Mutations in a nanobody designed against a DUF1364 domain-containing protein

The target is a bacterial DUF1364 domain-containing protein, with the sequence: MSKLRQSAKGMPCTLQLECCNHNCETTVLAHIRLGFNAGFGQKPPDHHALFACSDCHDAIDGRTKDYWDYKDLLRGHLRTMDVWVKQGLIKF

The starting nanobody, numbered sequentially rather than by an antibody scheme, is: EVQLVESGGGLVQPGGSLRLSCAASGRTIGIFIHGWFRQAPGKGRELVASIDTLLGDTYYPDSVEGRFTISRDNAKRMVYLQMNSLRAEDTAVYYCAARHEDSPPDEYEYWGQGTQVTVSS

Backbone model:
């Protein structure tokens, strides 16, 4: 799992919400927490994730009142998946 | 309000080199594709380089391939155009531009004010 988490280092934020700080140094692998994942009582797997700067990460985790929509999560995840495929971290 | 600001234009002799810079500021909300366009007097704008700043993919038309190189520094929110082996026909105003990855390749949403590049003896 550390390979997916490491892949976020230095990457642009894939959310770029209004609150985005555009600071690649803060980018982490942010997990996507949908209701189905919460129903298992487990943390989401690292591939249920996207690259987010610290401010966008706080927003989608509900630590701030900044606006976001499930469309933002979907687009951020798809962008992150494209990086993983290009880097060979996910194959199909 | 995203702003793109070009710099680095100027007068250069044929065969010379210039490096253009594009600084991005403000909110670019989901904008990952940057391009450089040029417009010579009496002509339309033409794309001379583009880059996907997330994936790193680049594109160049034949007229500049091998001579121009686009690059980025995501930490500084900068995009660069290195122009080598310059020719008189490269004389134009050069514009930095940006678009969503989902937009048609010729539909850029955000534009700088332009920087003049003049190639003459």
């Amino acid at each position: 799992m550390s390979k997916l988490r490491q892949s976020a280092k230095g990457m642009p934020c894939t959310l770029q919400l209004e609150c985005c700080n555009h600071n690649c140094e803060t980018t982490v692998l942010a997990h996507i927490r949908l209701g189905f994942n919460a129903g298992f009582g487990q943390k989401p797997p690292d591939h249920h994730a996207l690259f987010a700067c610290s401010d966008c990460h706080d927003a989608i985790d509900g630590r701030t009142k900044d606006y976001w929509d499930y469309k933002d999560l979907l687009r951020g995840h798809l962008r992150t998946m494209d990086v993983w495929v290009k880097q060979g971290l996910i194959k199909f | 309000e995203v702003q793109l600001v070009e710099s680095g234009g100027g007068l250069v002799q044929p065969g010379g080199s210039l490096r253009l810079s594009c600084a991005a500021s403000g909110r670019t909300i989901g904008i990952f594709i940057h391009g450089w366009f040029r417009q010579a007097p009496g002509k339309g704008r033409e794309l001379v380089a583009s880059i996907d700043t997330l994936l790193g993919d680049t594109y160049y038309p034949d007229s500049v391939e091998g001579r121009f190189t686009i690059s980025r520094d995501n930490a500084k929110r900068m995009v660069y155009l290195q122009m080598n082996s310059l020719r008189a026909e490269d004389t134009a105003v050069y514009y930095c531009a940006a678009r969503h990855e989902d937009s048609p390749p010729d539909e850029y949403e955000y534009w700088g004010q332009g920087t003049q590049v003049t190639v003459s003896s």

All structures and statements about binding here come from computation, not from experiment.

The first design carries G30→S/I31→E in the binder's CDR1, where G30 grazes target Q16 and R79, and I31 grazes Q16. Predicted affinity is far lower than for the starting nanobody, and the complex cannot be modelled reliably. A side chain at 30 or a charge at 31 may disturb the loop, but their effects cannot be separated.

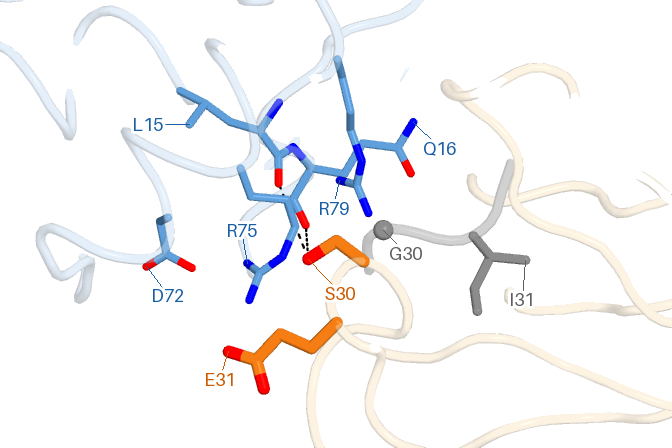
G30→S/I31→E near target Q16, R75 and R79, with old side chains in gray, new ones in orange and target residues in blue. Throughout, dashed lines are the polar contacts of just the one model drawn; the text follows the consensus of the predictions, so the two can differ.

L54→T changes a CDR2 leucine that rests against target P12, T14, R79 and V83. Predicted affinity falls sharply, and no dependable binding mode emerges. Threonine is shorter and more polar, so it probably cannot cover the nonpolar surface offered by the proline and valine.

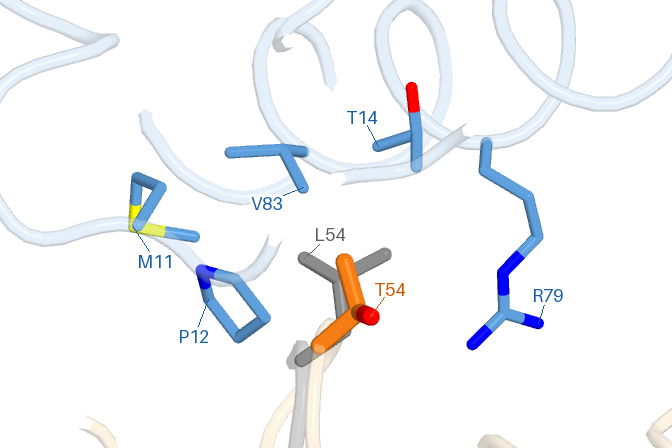
L54→T with target P12, T14, R79 and V83.

The neighbouring L55 lies against D82, V83 and K86 on a target helix. With L55→I, predicted affinity is essentially unchanged, and the starting nanobody remains the best design so far. Isoleucine meets the same residues, suggesting that either branching pattern suits this site at this size.

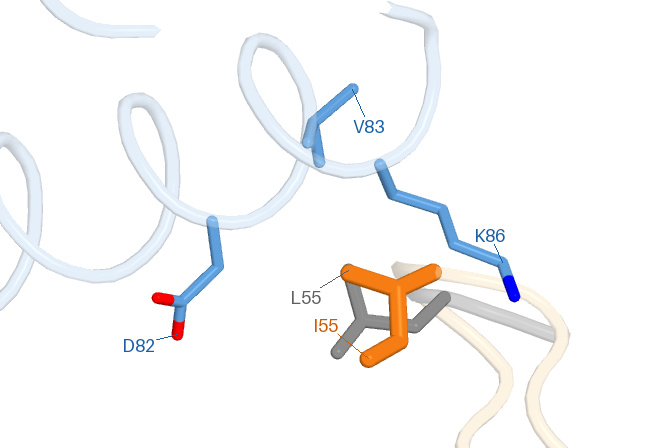
L55→I with target D82, V83 and K86.

G30→H/F32→H replaces the CDR1 glycine near target Q16 and R79, along with a phenylalanine that contacts target T14, Q16 and R79. Predicted affinity is lower, and the binder's placement is uncertain. Crowding at 30 could be responsible, as could the smaller, more polar ring at 32.

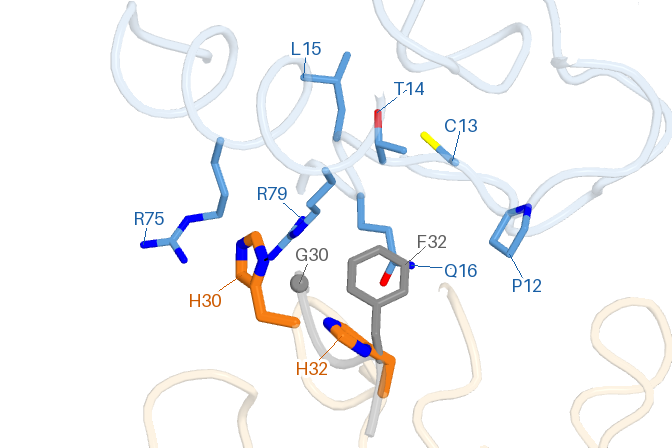
G30→H/F32→H with target T14, Q16 and R79.

L55→F puts an aromatic ring in place of the leucine beside target D82, V83 and K86. The design has much lower predicted affinity and no trustworthy docked structure. Since isoleucine is tolerated, the likely problem is the bulk and rigidity of the ring.

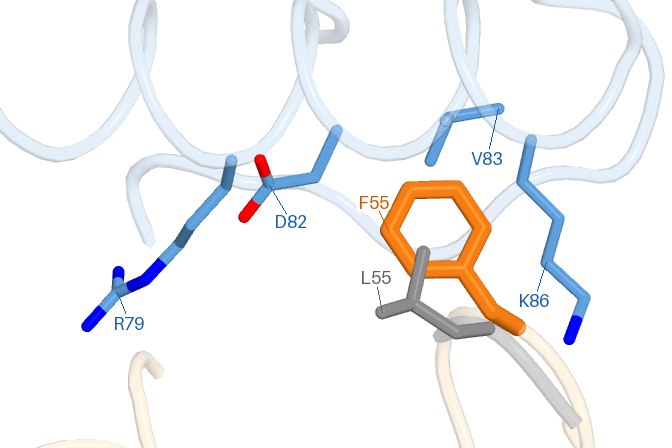
L55→F, laid onto the earlier design's pose, with target D82, V83 and K86.

In CDR1, T28→S/I29→Y changes a threonine hydrogen-bonded to target Q16 and an isoleucine lying against target E18. Predicted affinity is higher, making this the best design so far, and both mutations are carried forward. S28 and Y29 keep those interactions, while H100 in CDR3 gains a hydrogen bond to target R79 and binder L55 loses contact with target K86. A small repositioning of the binder may explain the gain, which cannot be assigned to either mutation alone.

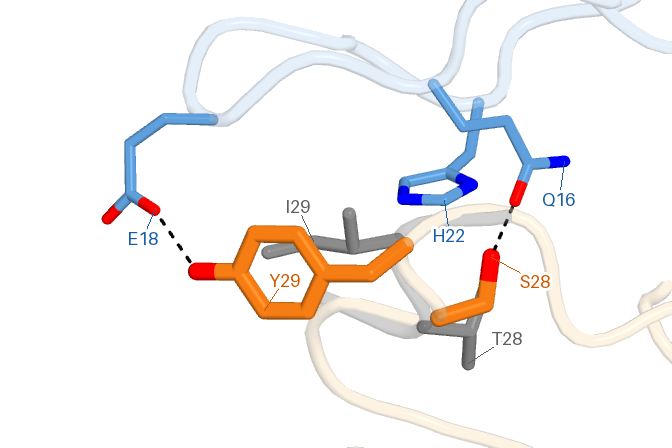
T28→S/I29→Y with target Q16, E18 and H22.

S28→L/L54→N removes the binder hydroxyl that bonds to target Q16 and the leucine that covers target P12, T14, R79 and V83. Predicted affinity drops steeply, and the model finds no reliable arrangement. The earlier threonine result suggests that a small polar residue at 54 could be enough to cause this, although L28 may contribute.

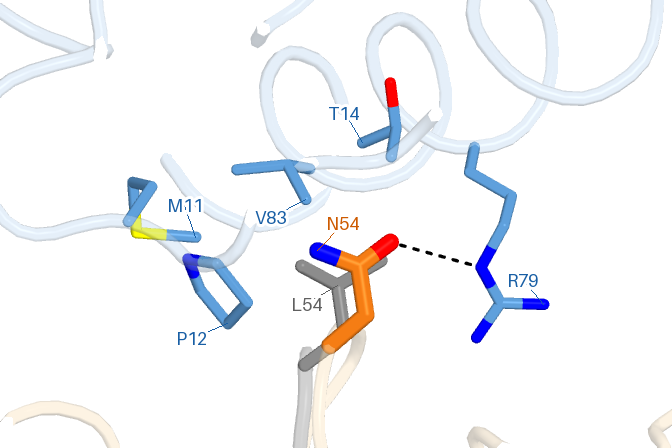
L54→N with target P12, T14, R79 and V83.

Y29→M replaces the binder tyrosine resting on target E18. Predicted affinity stays about level, and tyrosine is retained. Methionine only brushes target Q16, L17 and E18, so close contact from a ring at 29 appears dispensable.

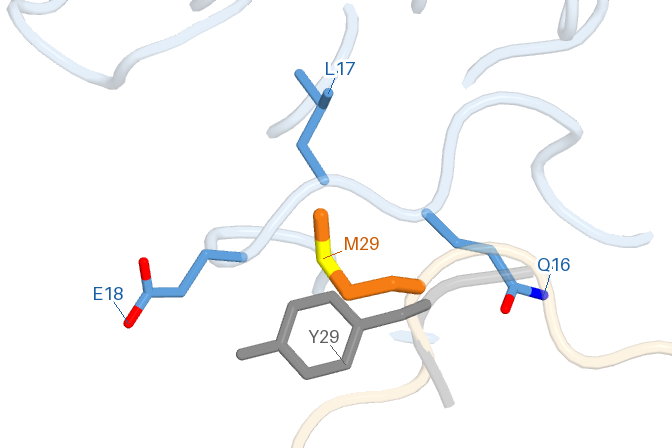
Y29→M with target Q16, L17 and E18.

L54→M places a longer, unbranched side chain at the site formed by target P12, T14, R79 and V83. The result is lower predicted affinity. Methionine reaches the same residues, and binder D52 gains a salt bridge to target R79, but the H100 bond to R79 and the Y29 contact with target E18 are among the interactions lost. Nonpolar character seems to preserve the binding mode, while leucine's shape probably fits better.

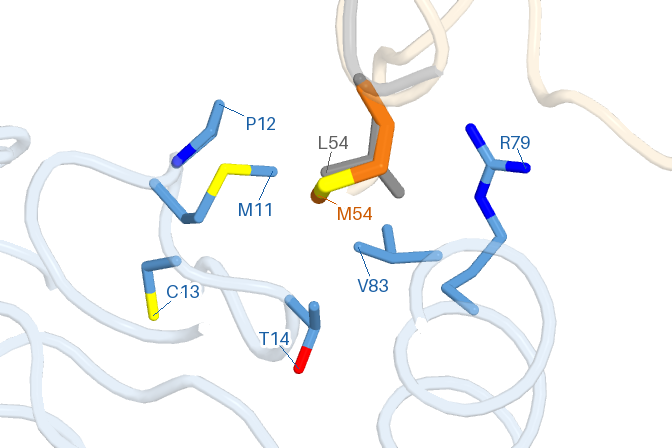
L54→M with target P12, T14, R79 and V83.

G26→V adds a branched side chain in CDR1, where glycine makes only a glancing contact with target H22. Predicted affinity is far lower. V26 nevertheless presses against H22 and hydrogen-bonds to it through the binder backbone, and framework R77 bonds to the H22 backbone, while binder S28 loses its bond to target Q16. The added contacts do not explain the decline, which may reflect a loop conformation that needs glycine.

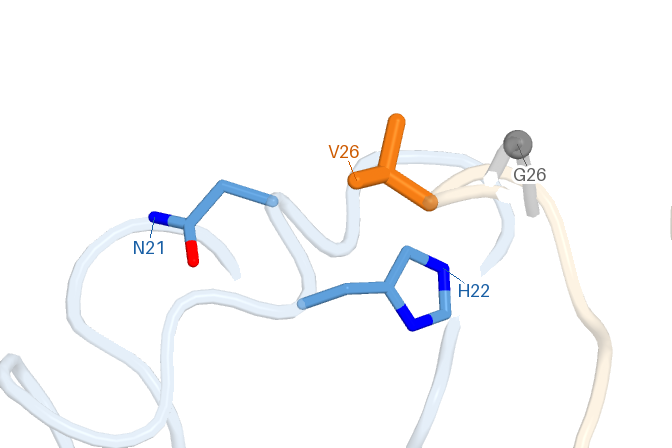
G26→V with target N21 and H22, the old binder laid onto the new pose.

F32→L/D57→L replaces the CDR1 ring lying against target Q16 and R79 and the CDR2 aspartate that forms a salt bridge with target K86. Predicted affinity declines greatly, with no credible model of the complex. Leucine can supply neither a flat aromatic face nor a negative charge, and either loss could matter.

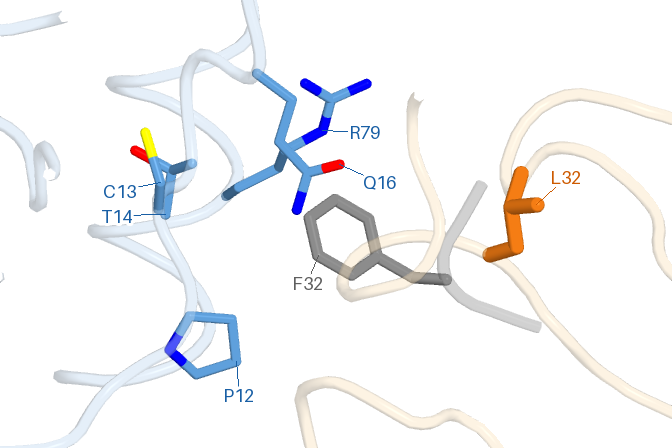
F32→L with target P12, Q16 and R79.

Y29→N/T53→S shrinks the tyrosine on target E18 and a CDR2 threonine that just reaches target P12. This gives much lower predicted affinity. N29 makes no stable contact, and S53 remains marginal at P12. Binder I31 now meets target R79, but F32 comes away from target Q16 and R79, and L54 from target T14. The smaller polar residues may give the loops less support.

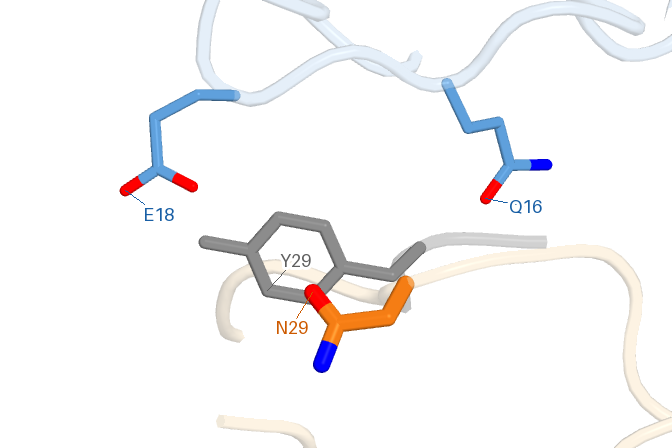
Y29→N with target Q16 and E18.

T53→I changes that same threonine at the edge of target P12. Predicted affinity rises, and this becomes the best design so far. I53 sits firmly against the proline, a natural partner for a nonpolar side chain and a plausible source of the gain. The surroundings also shift: binder Y29 leaves target E18 and joins framework N74 against target C24, and binder R77 bonds to the target H22 backbone. Binder S28 and G30 lose their hydrogen bonds to target Q16.

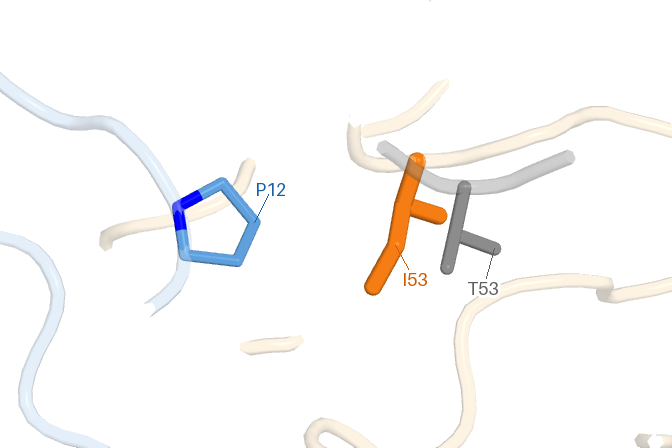
T53→I with target P12.

S28→R/Y29→I alters a binder serine that now lacks a stable contact and the tyrosine resting on target C24. Predicted affinity is markedly lower. R28 only skims target Q16 and H22, and I29 skims Q16 and E18. The binder's I53, N74 and R77 lose their interactions with target P12, C24 and H22, respectively, suggesting that the pair undoes the newly adopted fit.

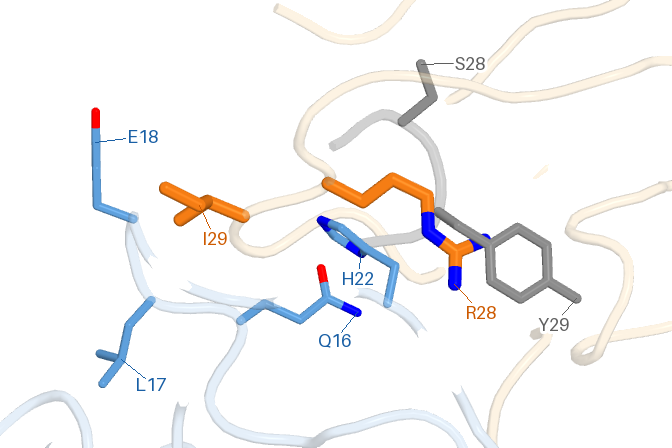
S28→R/Y29→I with target Q16, E18 and H22, the old binder laid onto the new pose.

G26→K/G30→L replaces both CDR1 glycines. The G26 backbone hydrogen-bonds to target H22, and G30 lightly touches target Q16 and H22. Predicted affinity falls a long way, and the binding mode is unresolved. Large side chains may crowd the target or distort the loop, though neither position can be singled out.

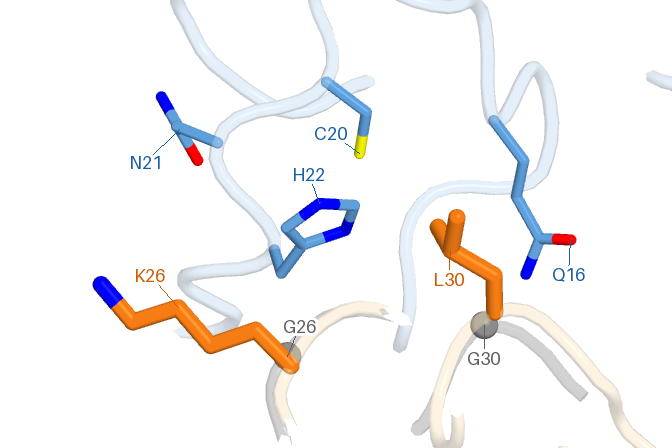
G26→K/G30→L with target Q16, N21 and H22.

In CDR3, E101→D shortens the glutamate that forms a salt bridge with target R79. Predicted affinity is lower. The bridge survives and binder R27 gains contact with target E18, among other shifts, but I53 leaves target P12, and Y29 and N74 leave target C24. The shorter acid may hold the bridge only by drawing the binder out of position.

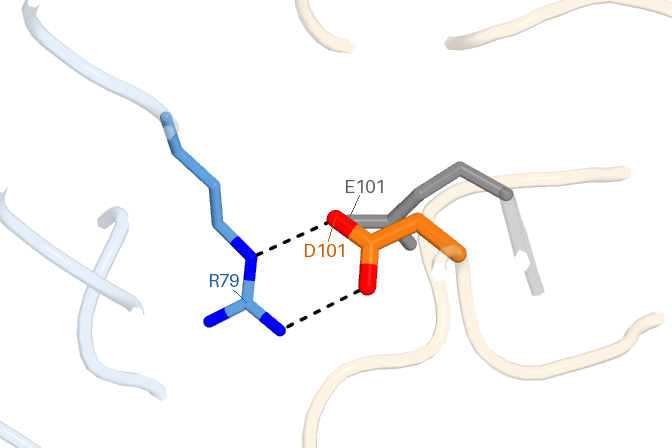
E101→D with target R79.

G30→F changes only the binder glycine that skirts target Q16 and H22. The design shows far lower predicted affinity. The ring settles against both residues, but the binder's I53 contact with target P12 and its Y29 and N74 contacts with target C24 disappear. Bulk here probably wedges the binder away, consistent with the earlier designs that replace G30.

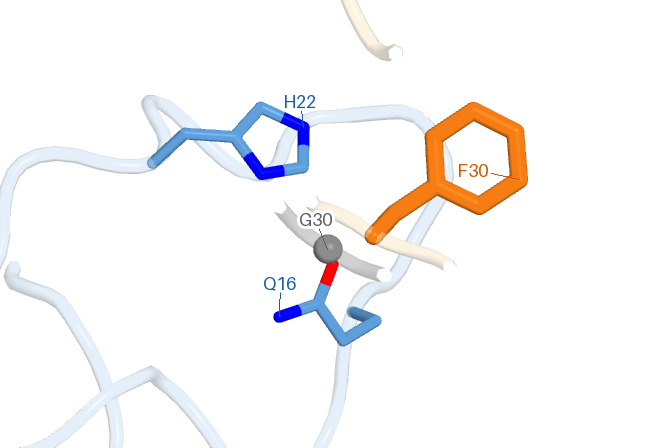
G30→F with target Q16 and H22.

I31→V trims a CDR1 residue that has no stable contact with the target. Predicted affinity is higher, and the mutation is kept in the best design so far. V31 makes no stable contact either, but binder F32 gains contact with target P12 and binder H100 hydrogen-bonds to target R79. The benefit is probably indirect, with the smaller side chain letting neighbouring residues settle.

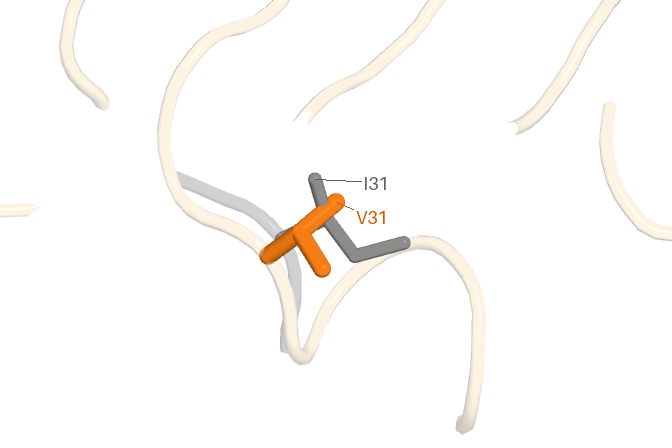
I31→V, with no target residue close enough to be drawn.

G26→A adds a methyl group where the binder backbone hydrogen-bonds to target H22. Predicted affinity is lower, so glycine stays. Alanine keeps the bond and adds side-chain contact with H22, which leaves the loss unexplained by contacts. Together with the larger decline for valine, this suggests that the loop relies on glycine's backbone freedom.

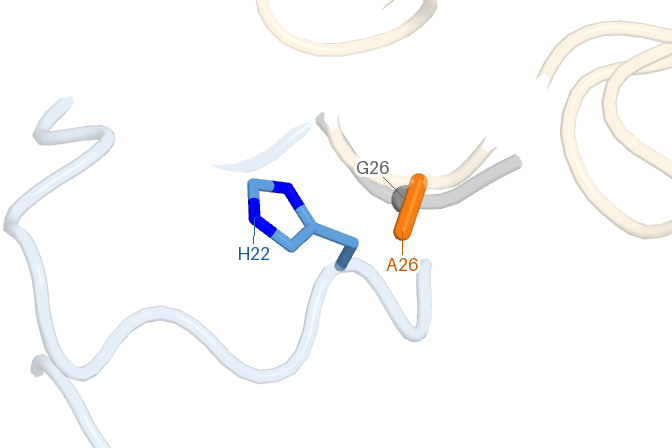
G26→A with target H22.

The best design overall carries T28→S/I29→Y/I31→V/T53→I. Its predicted affinity is far higher than that of the starting nanobody, and its interface is modelled with confidence. Its sequence is: EVQLVESGGGLVQPGGSLRLSCAASGRSYGVFIHGWFRQAPGKGRELVASIDILLGDTYYPDSVEGRFTISRDNAKRMVYLQMNSLRAEDTAVYYCAARHEDSPPDEYEYWGQGTQVTVSS

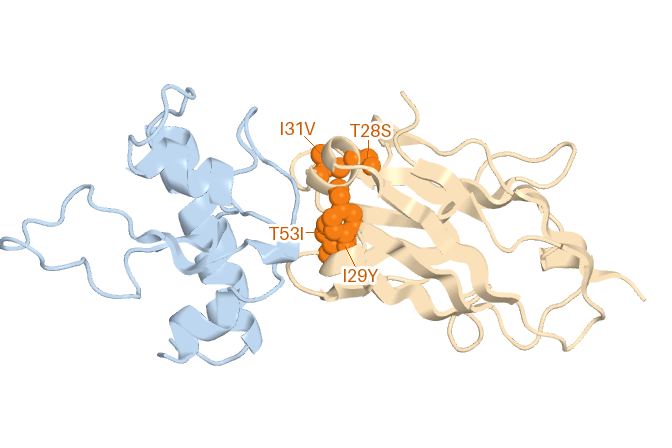
The final complex, with the target in pale blue, the binder in pale orange and side chains that differ from the start as orange spheres.

The predictions favor a closely fitted nonpolar cluster around target P12, T14, V83 and the stalk of R79. The binder supplies it with leucine at 54, isoleucine at 53 and the ring of F32, although F32 is only ever changed alongside another residue. Position 55 takes leucine or isoleucine against target D82 and V83, and valine is preferred to isoleucine at 31.

Around this cluster, the model pairs complementary charges: binder E101 with target R79, D102 with R75, D57 with K86 and R27 with E18. Of these binder residues only E101 is changed in isolation, and glutamate outperforms aspartate there. Binder H100 adds a hydrogen bond to target R79, while the G26 backbone and R77 hold target H22, and framework N74 and A75 cover target C24 and E25.

The predictions argue against side chains at binder positions 26 and 30, small polar residues or methionine at 54, and phenylalanine at 55. They favor keeping both CDR1 glycines, even where a larger residue would touch more of the target.